# Fitting a helical minibinder to a DUF2059 protein

The surface that the binder covered was mostly helical, rich in methionine and other nonpolar residues, and bordered by glutamates and a partly acidic loop. It belonged to a DUF2059 domain-containing protein from an unclassified Psychrobacter.

Target sequence: MRSLLKTTALTATLIFGTSMLPAQAAEPTDASVLKLMQVMHMSETMDQMLGSQHDIVQPMIQAELSHAEMQDLTPAQKQQVAEIINRNVRDMLDKVRPQMVQLSHQGFIDASKKYYTQEEVDAQIEFYSSPVGQSIIEKQPEVMQDYMMTAMPEIMKAVDEQMRITLPAMKKELDAVIPPHNNAK

Starting binder, 64 residues: MTARERRFAAFEQAALRRAPSPRLKRGGPEFLFILRLIFLVVDGALDRLYDRLDRRHGRPPRPR

Computed backbone of the complex, before any changes:
Amino acid sequence: MRSLLKTTALTATLIFGTSMLPAQAAEPTDASVLKLMQVMHMSETMDQMLGSQHDIVQPMIQAELSHAEMQDLTPAQKQQVAEIINRNVRDMLDKVRPQMVQLSHQGFIDASKKYYTQEEVDAQIEFYSSPVGQSIIEKQPEVMQDYMMTAMPEIMKAVDEQMRITLPAMKKELDAVIPPHNNAK
Amino acid sequence: MTARERRFAAFEQAALRRAPSPRLKRGGPEFLFILRLIFLVVDGALDRLYDRLDRRHGRPPRPR
């Protein structure tokens, strides 16, 4: 037999202290899940997006200000409205940020303890702490962005094309069950 | 899907296309979740703007 004694000795020390632990994997500690969050850089995205909200929000505000409903507003009024919206959004997000961080951290801890074993958390920490693991974490958003920019529009286009076939066919079936009111087009 | 959900999907896709920094691209699913949260806050602020415009052009508020 290979030396499982090194692993078993560490496990036996913990088991001796609790004496009744089953042979099954232990629930992860809070400290181990916090370490996992650190090596995965889970807080950085929230901080960056909340800190850069102006650049994220501005295109949406500008699109809304170009609508016909806004034609009464002068360019100066549109600029003031945009500044008011941006300031209030920033202020609101800044006020809730500590709660969002705490709830996000506690939520990840609770979920990880519900679904993972200590061994699975430890394996994730080891992998993500490695140079390759860090590289994967840093690249994952770029992979998702490329997917969202290229594949998702094509998927949505295919779905839209199929809906042009499916929805009229479904309408005919529904009309047979629920005849349309003769008020329509 | 509601009209608001369609607007968010369009906003999400545009925001991903024009992400302003590489650091905002980290996090994948967390990025999309936080983006949805920001959108809801902005959409609420825009609702207040549209309410103001409707009052400017519509009937006076009723007494409470």

Nothing here was measured: a model predicted the structures, and each outcome came from comparing its ratings of their interfaces. Every step made one or two swaps in the parent, the best binder up to that point, and swaps were carried forward only if the variant ranked better.

## Helix 3 and its flanking contacts

Step 1 changed phenylalanine 33 to isoleucine and leucine 46 to phenylalanine, both in the binder's third helix. Phe33 had no steady contact, and Leu46 rested against target Glu64. The variant ranked far better and became the parent. Ile33 only grazed target Met100, whereas Phe46 packed against target Ile61, Glu64, Leu65, Met70 and Ile85. The ring probably filled a nonpolar pocket more fully than leucine, although neither swap was tested alone.

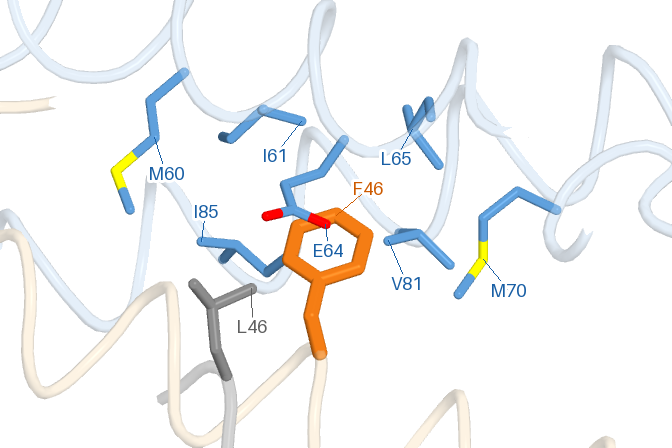
Leucine 46 to phenylalanine, with the old side chain gray, the new one orange, and target residues including Ile61, Leu65 and Ile85 blue. The close-ups each come from a single predicted structure, whose polar contacts are dashed; only those that persist from model to model count as bonds in the text.

Step 2 changed arginine 26 to histidine in helix 2. The arginine touched target Ile137 and Pro141 and hydrogen-bonded to the Ile137 backbone. The ranking hardly moved. His26 kept only the Pro141 contact, suggesting that the hydrogen bond contributed little.

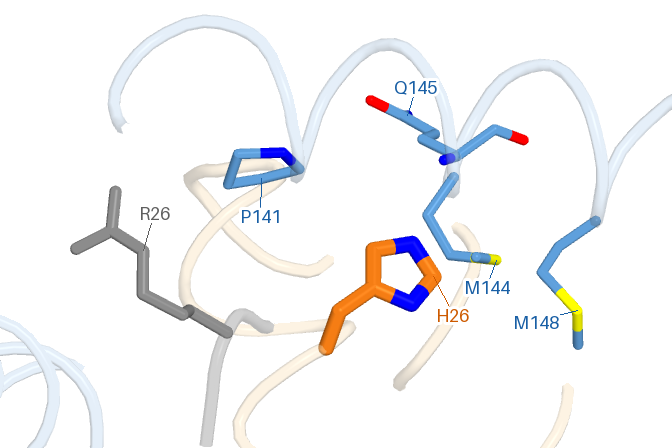
Arginine 26 to histidine near target Pro141 and Gln145, with the old binder laid onto the new pose.

In helix 1, step 3 swapped glutamine 13 to glutamate, at a position that lay against target Met149. This design ranked about level with the parent. Glu13 scarcely reached the methionine, so that contact appeared dispensable.

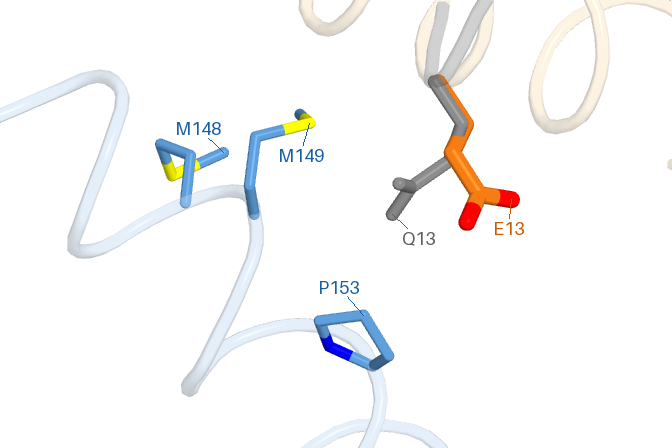
Glutamine 13 to glutamate beside target Met148, Met149 and Pro153.

Step 4 combined proline 20 to tyrosine, in a loop, with leucine 35 to isoleucine, in helix 3. The old residues brushed target Asp55 and Ile56, respectively. The pair ranked worse. Ile35 still brushed Ile56, and Tyr20 lay against target Met144, Gln145 and Met148, but a backbone hydrogen bond between binder Leu16 and target Gln145 disappeared. Losing the rigid proline may have disturbed the loop, or the beta-branched isoleucine may have suited its helix less well.

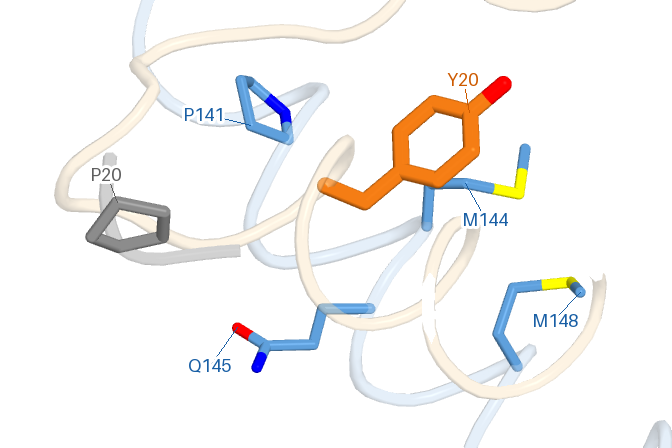
Proline 20 to tyrosine near target Met144, Gln145 and Met148, with the old binder laid onto the new pose.

## The nonpolar center and its rim

Step 5 changed phenylalanine 31 to asparagine, replacing a ring that leaned on target Met49. The ranking was essentially unchanged. Asn31 still touched Met49 and binder Leu35 joined it there, perhaps making up for the missing ring.

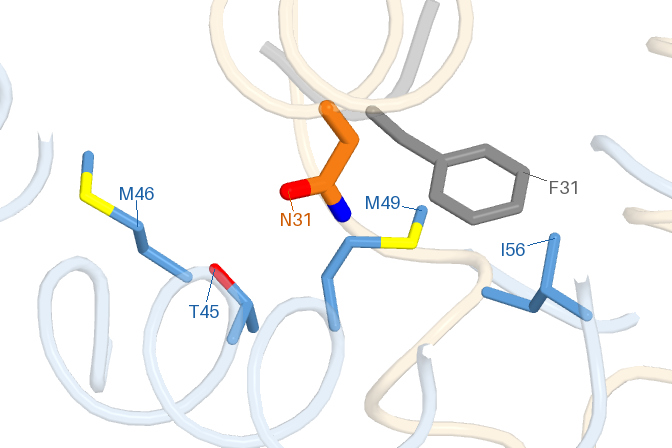
Phenylalanine 31 to asparagine beside target Thr45, Met46 and Met49.

Step 6 swapped valine 41 to alanine and phenylalanine 46 to leucine. Val41 touched target Val89, and Phe46 occupied the pocket around target Ile61, Leu65 and Ile85. The result ranked far worse. It could not be placed reliably on the target, so its contacts were unknown. Shrinking both side chains plausibly left the center underfilled. The starting binder had found a pose with Leu46, so that swap alone might not explain the result.

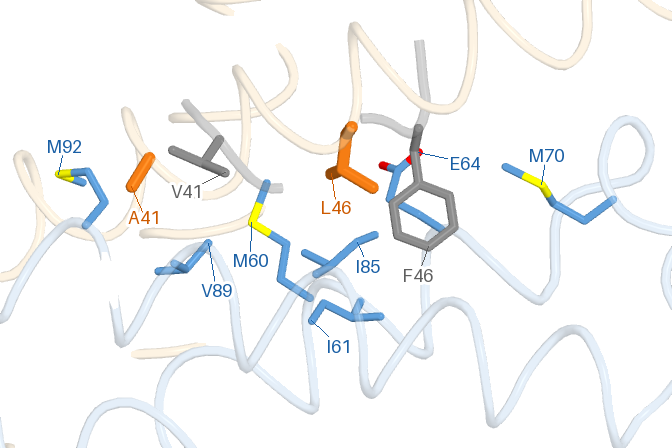
Phenylalanine 46 to leucine and valine 41 to alanine, with target Ile61, Met70, Ile85 and Val89.

Step 7 changed phenylalanine 11 to isoleucine and glutamine 13 to isoleucine in helix 1. Phe11 covered target Ile56 and Met60, while Gln13 met target Met149. Together the swaps ranked far worse. Ile11 retained only Met60, and Ile13 touched target Met152 instead of Met149. Since position 13 had tolerated glutamate, the lost aromatic cover over Ile56 seemed the likelier cause, though it was not isolated.

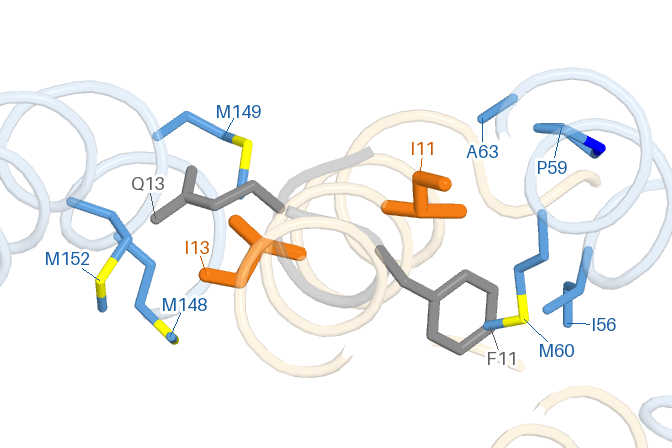
Phenylalanine 11 to isoleucine and glutamine 13 to isoleucine, with target Ile56, Met60, Met149 and Met152.

Step 8 swapped isoleucine 38 to leucine, where helix 3 faced target Val57, Val89 and Leu93. Variant and parent ranked about equally. Leu38 gained target Ile56 but gave up Val89, apparently an even trade between side chains of the same size.

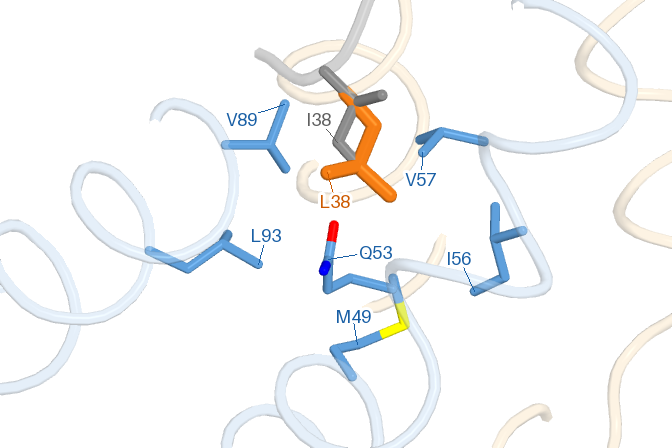
Isoleucine 38 to leucine among target Ile56, Val57, Val89 and Leu93.

Step 9 paired leucine 24 to valine, in helix 2, with alanine 45 to phenylalanine, in helix 3. Leu24 lay on target Gln48 and Met49, and Ala45 on target Ile85. This combination ranked worse. Val24 lost Met49, Phe45 spread across target Ile85, Asn88, Val89 and Met92, and the binder shifted on the target. The shorter valine may have left a gap, or the ring may have pushed the helices apart.

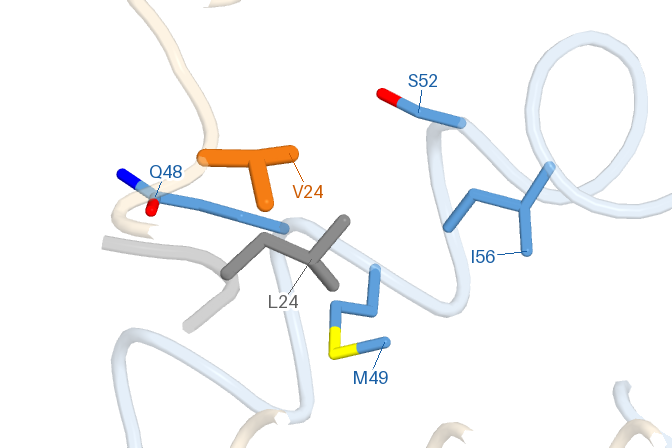
Leucine 24 to valine beside target Gln48, Met49 and Ser52.

Step 10 changed glutamate 12 to glutamine and proline 22 to serine. Glu12, in helix 1, had no lasting contact, and Pro22, in helix 2, skimmed target Glu138, Pro141 and Glu142. Little changed in the ranking. Gln12 grazed target Met148 and Ser22 grazed Glu138, contacts probably too faint to matter.

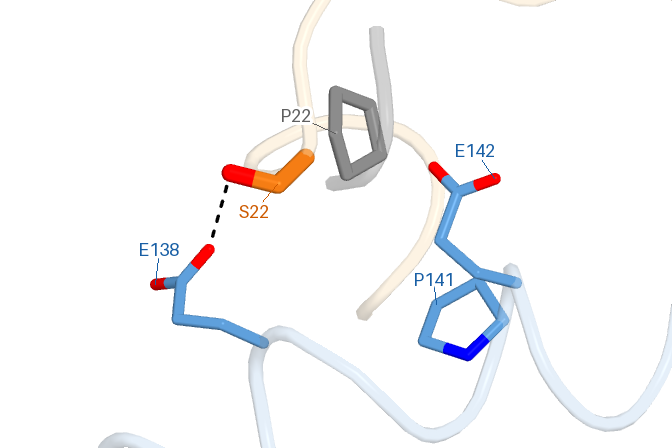
Proline 22 to serine near target Glu138, Pro141 and Glu142.

Step 11 swapped isoleucine 38 to methionine, again at the site touching target Val57, Val89 and Leu93. The design ranked better and replaced the parent. Met38 kept those partners and added target Met49, Gln53 and Ile56. Its longer, flexible chain probably spanned a recess that the branched isoleucine and leucine each filled only in part.

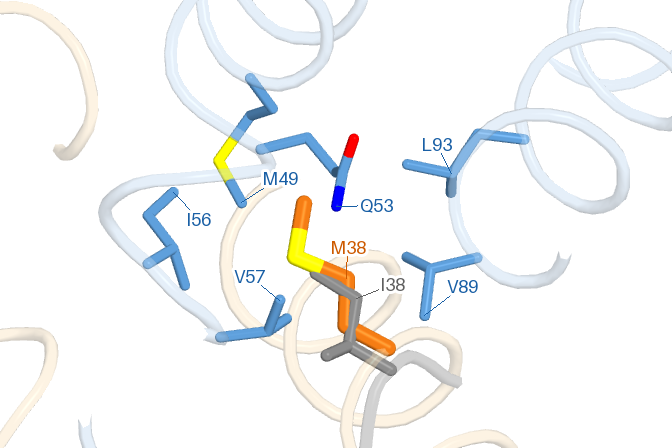
Isoleucine 38 to methionine among target Met49, Gln53, Ile56, Val57, Val89 and Leu93.

## Along helix 3 to the acidic edge

Step 12 changed aspartate 54 to asparagine, late in helix 3, where the aspartate had no steady partner. The swap ranked better and was carried forward. Asn54 only brushed target Glu69, but binder Arg59 gained a hydrogen bond to the Glu69 backbone, and binder Leu49 and Leu53 settled against target Met70 and Leu73, respectively. Removing a negative charge probably let this end sit more comfortably against the acidic surface.

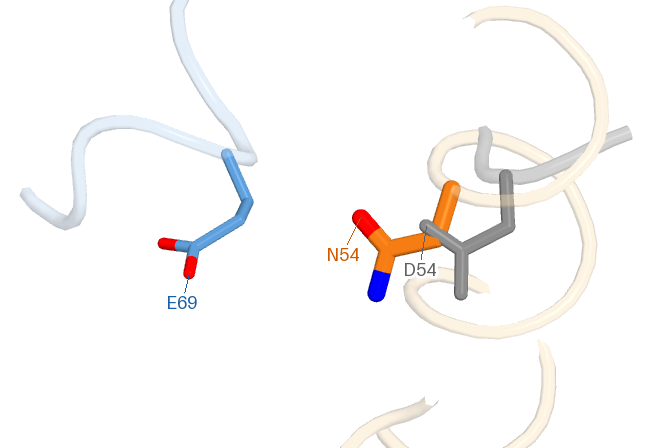
Aspartate 54 to asparagine near target Glu69.

Step 13 combined alanine 45 to leucine with arginine 59 to histidine. Ala45 touched target Ile85, while Arg59, in the binder's tail, hydrogen-bonded to the backbone of target Glu69 and formed a salt bridge with target Asp72. The variant ranked worse than its parent. Leu45 added target Asn88. His59 still touched Glu69 and hydrogen-bonded to Asp72, but lacked the backbone bond and the salt bridge. Either the lost charge pairing or crowding at position 45 could have been responsible.

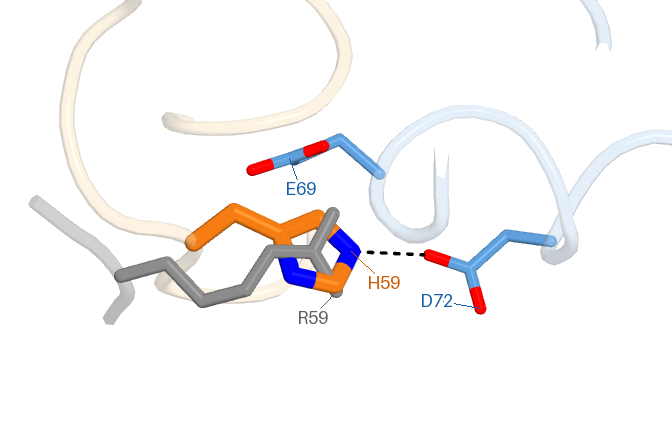
Arginine 59 to histidine beside target Glu69 and Asp72.

Step 14 swapped aspartate 43 to tyrosine in helix 3, where the aspartate sat close to the like charge of target Glu64. It ranked far worse, and no trustworthy placement emerged. The contacts did not explain why, although the ring may have been too bulky.

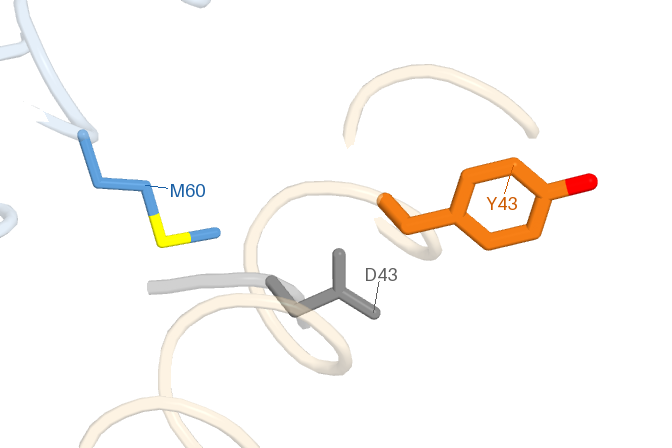
Aspartate 43 to tyrosine near target Met60, with the variant laid onto the earlier design's pose.

Step 15 changed arginine 26 to lysine and valine 42 to isoleucine. Arg26 touched target Pro141, and Val42 sat among target Val57, Met60 and Ile85. The ranking stayed about where it was. Both new residues kept the same partners, presumably because each preserved the old chemistry.

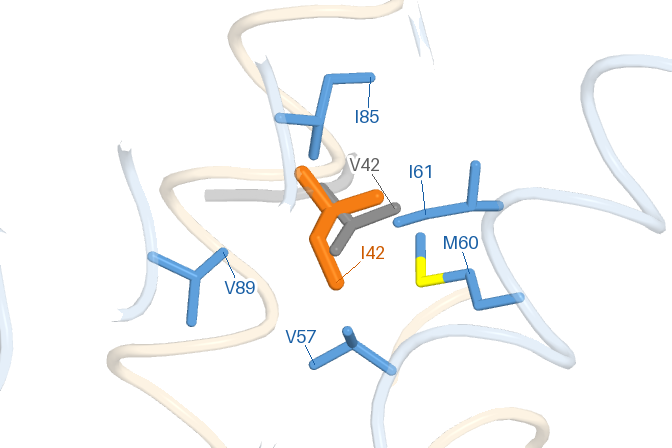
Valine 42 to isoleucine among target Val57, Met60 and Ile85.

Step 16 paired phenylalanine 31 to leucine with asparagine 54 to glutamine. Phe31 rested on target Met49, and Asn54 lightly touched target Glu69. The pair ranked worse. Leu31 kept Met49, but Gln54 had no steady contact, and hydrogen bonds from binder Tyr50 to target Glu64 and from binder Arg59 to Glu69 were lost. Because position 31 had earlier tolerated asparagine, the longer amide at 54 was the likelier, but unproven, cause.

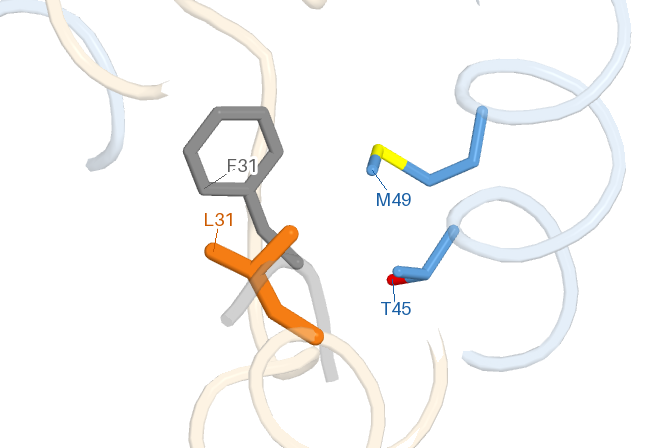
Phenylalanine 31 to leucine beside target Thr45 and Met49.

Step 17 swapped histidine 57 to asparagine near the end of helix 3, where the histidine both packed against and hydrogen-bonded to target Asp72. The design ranked much like the parent. Asn57 kept only the hydrogen bond, which suggested that the ring was unnecessary.

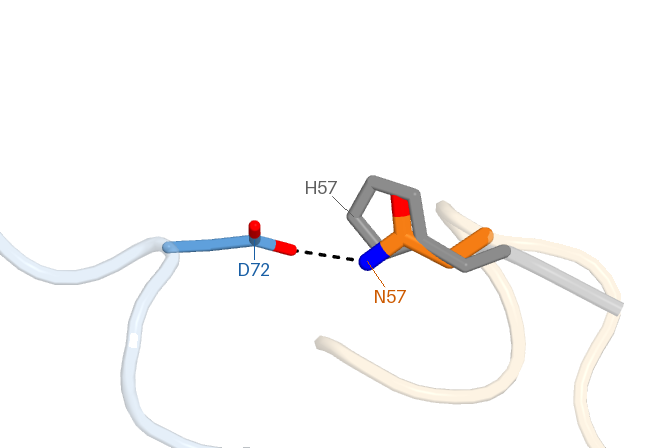
Histidine 57 to asparagine beside target Asp72.

## The whole interface

The best design came from step 12. It carried phenylalanine 33 to isoleucine, isoleucine 38 to methionine, leucine 46 to phenylalanine and aspartate 54 to asparagine. It ranked far better than the start, and its interface was predicted with confidence.

Final binder: MTARERRFAAFEQAALRRAPSPRLKRGGPEFLIILRLMFLVVDGAFDRLYDRLNRRHGRPPRPR

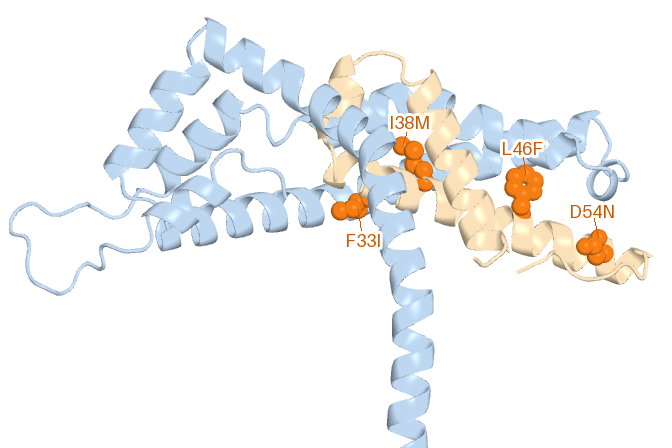
The final complex, with the target pale blue, the binder pale orange, and side chains that differ from the start as orange spheres.

The predictions favored a nonpolar face on binder helix 3, with a flexible methionine at 38, an aromatic ring at 46 and branched side chains at 41 and 42. Binder Phe11 and Leu24 extended that face over target Ile56, Met60 and Met49. Of these positions, only 38 was tested alone. Near target Glu69 and Asp72, the predictions favored a short, neutral amide at binder position 54 and probably arginine at 59, while positions 26 and 57 tolerated other polar residues.

The predictions argued against tyrosine at binder position 43. Paired swaps also cautioned against adding bulk at 45, replacing Pro20 with tyrosine, and shrinking the side chains at 11, 24, 41 or 46.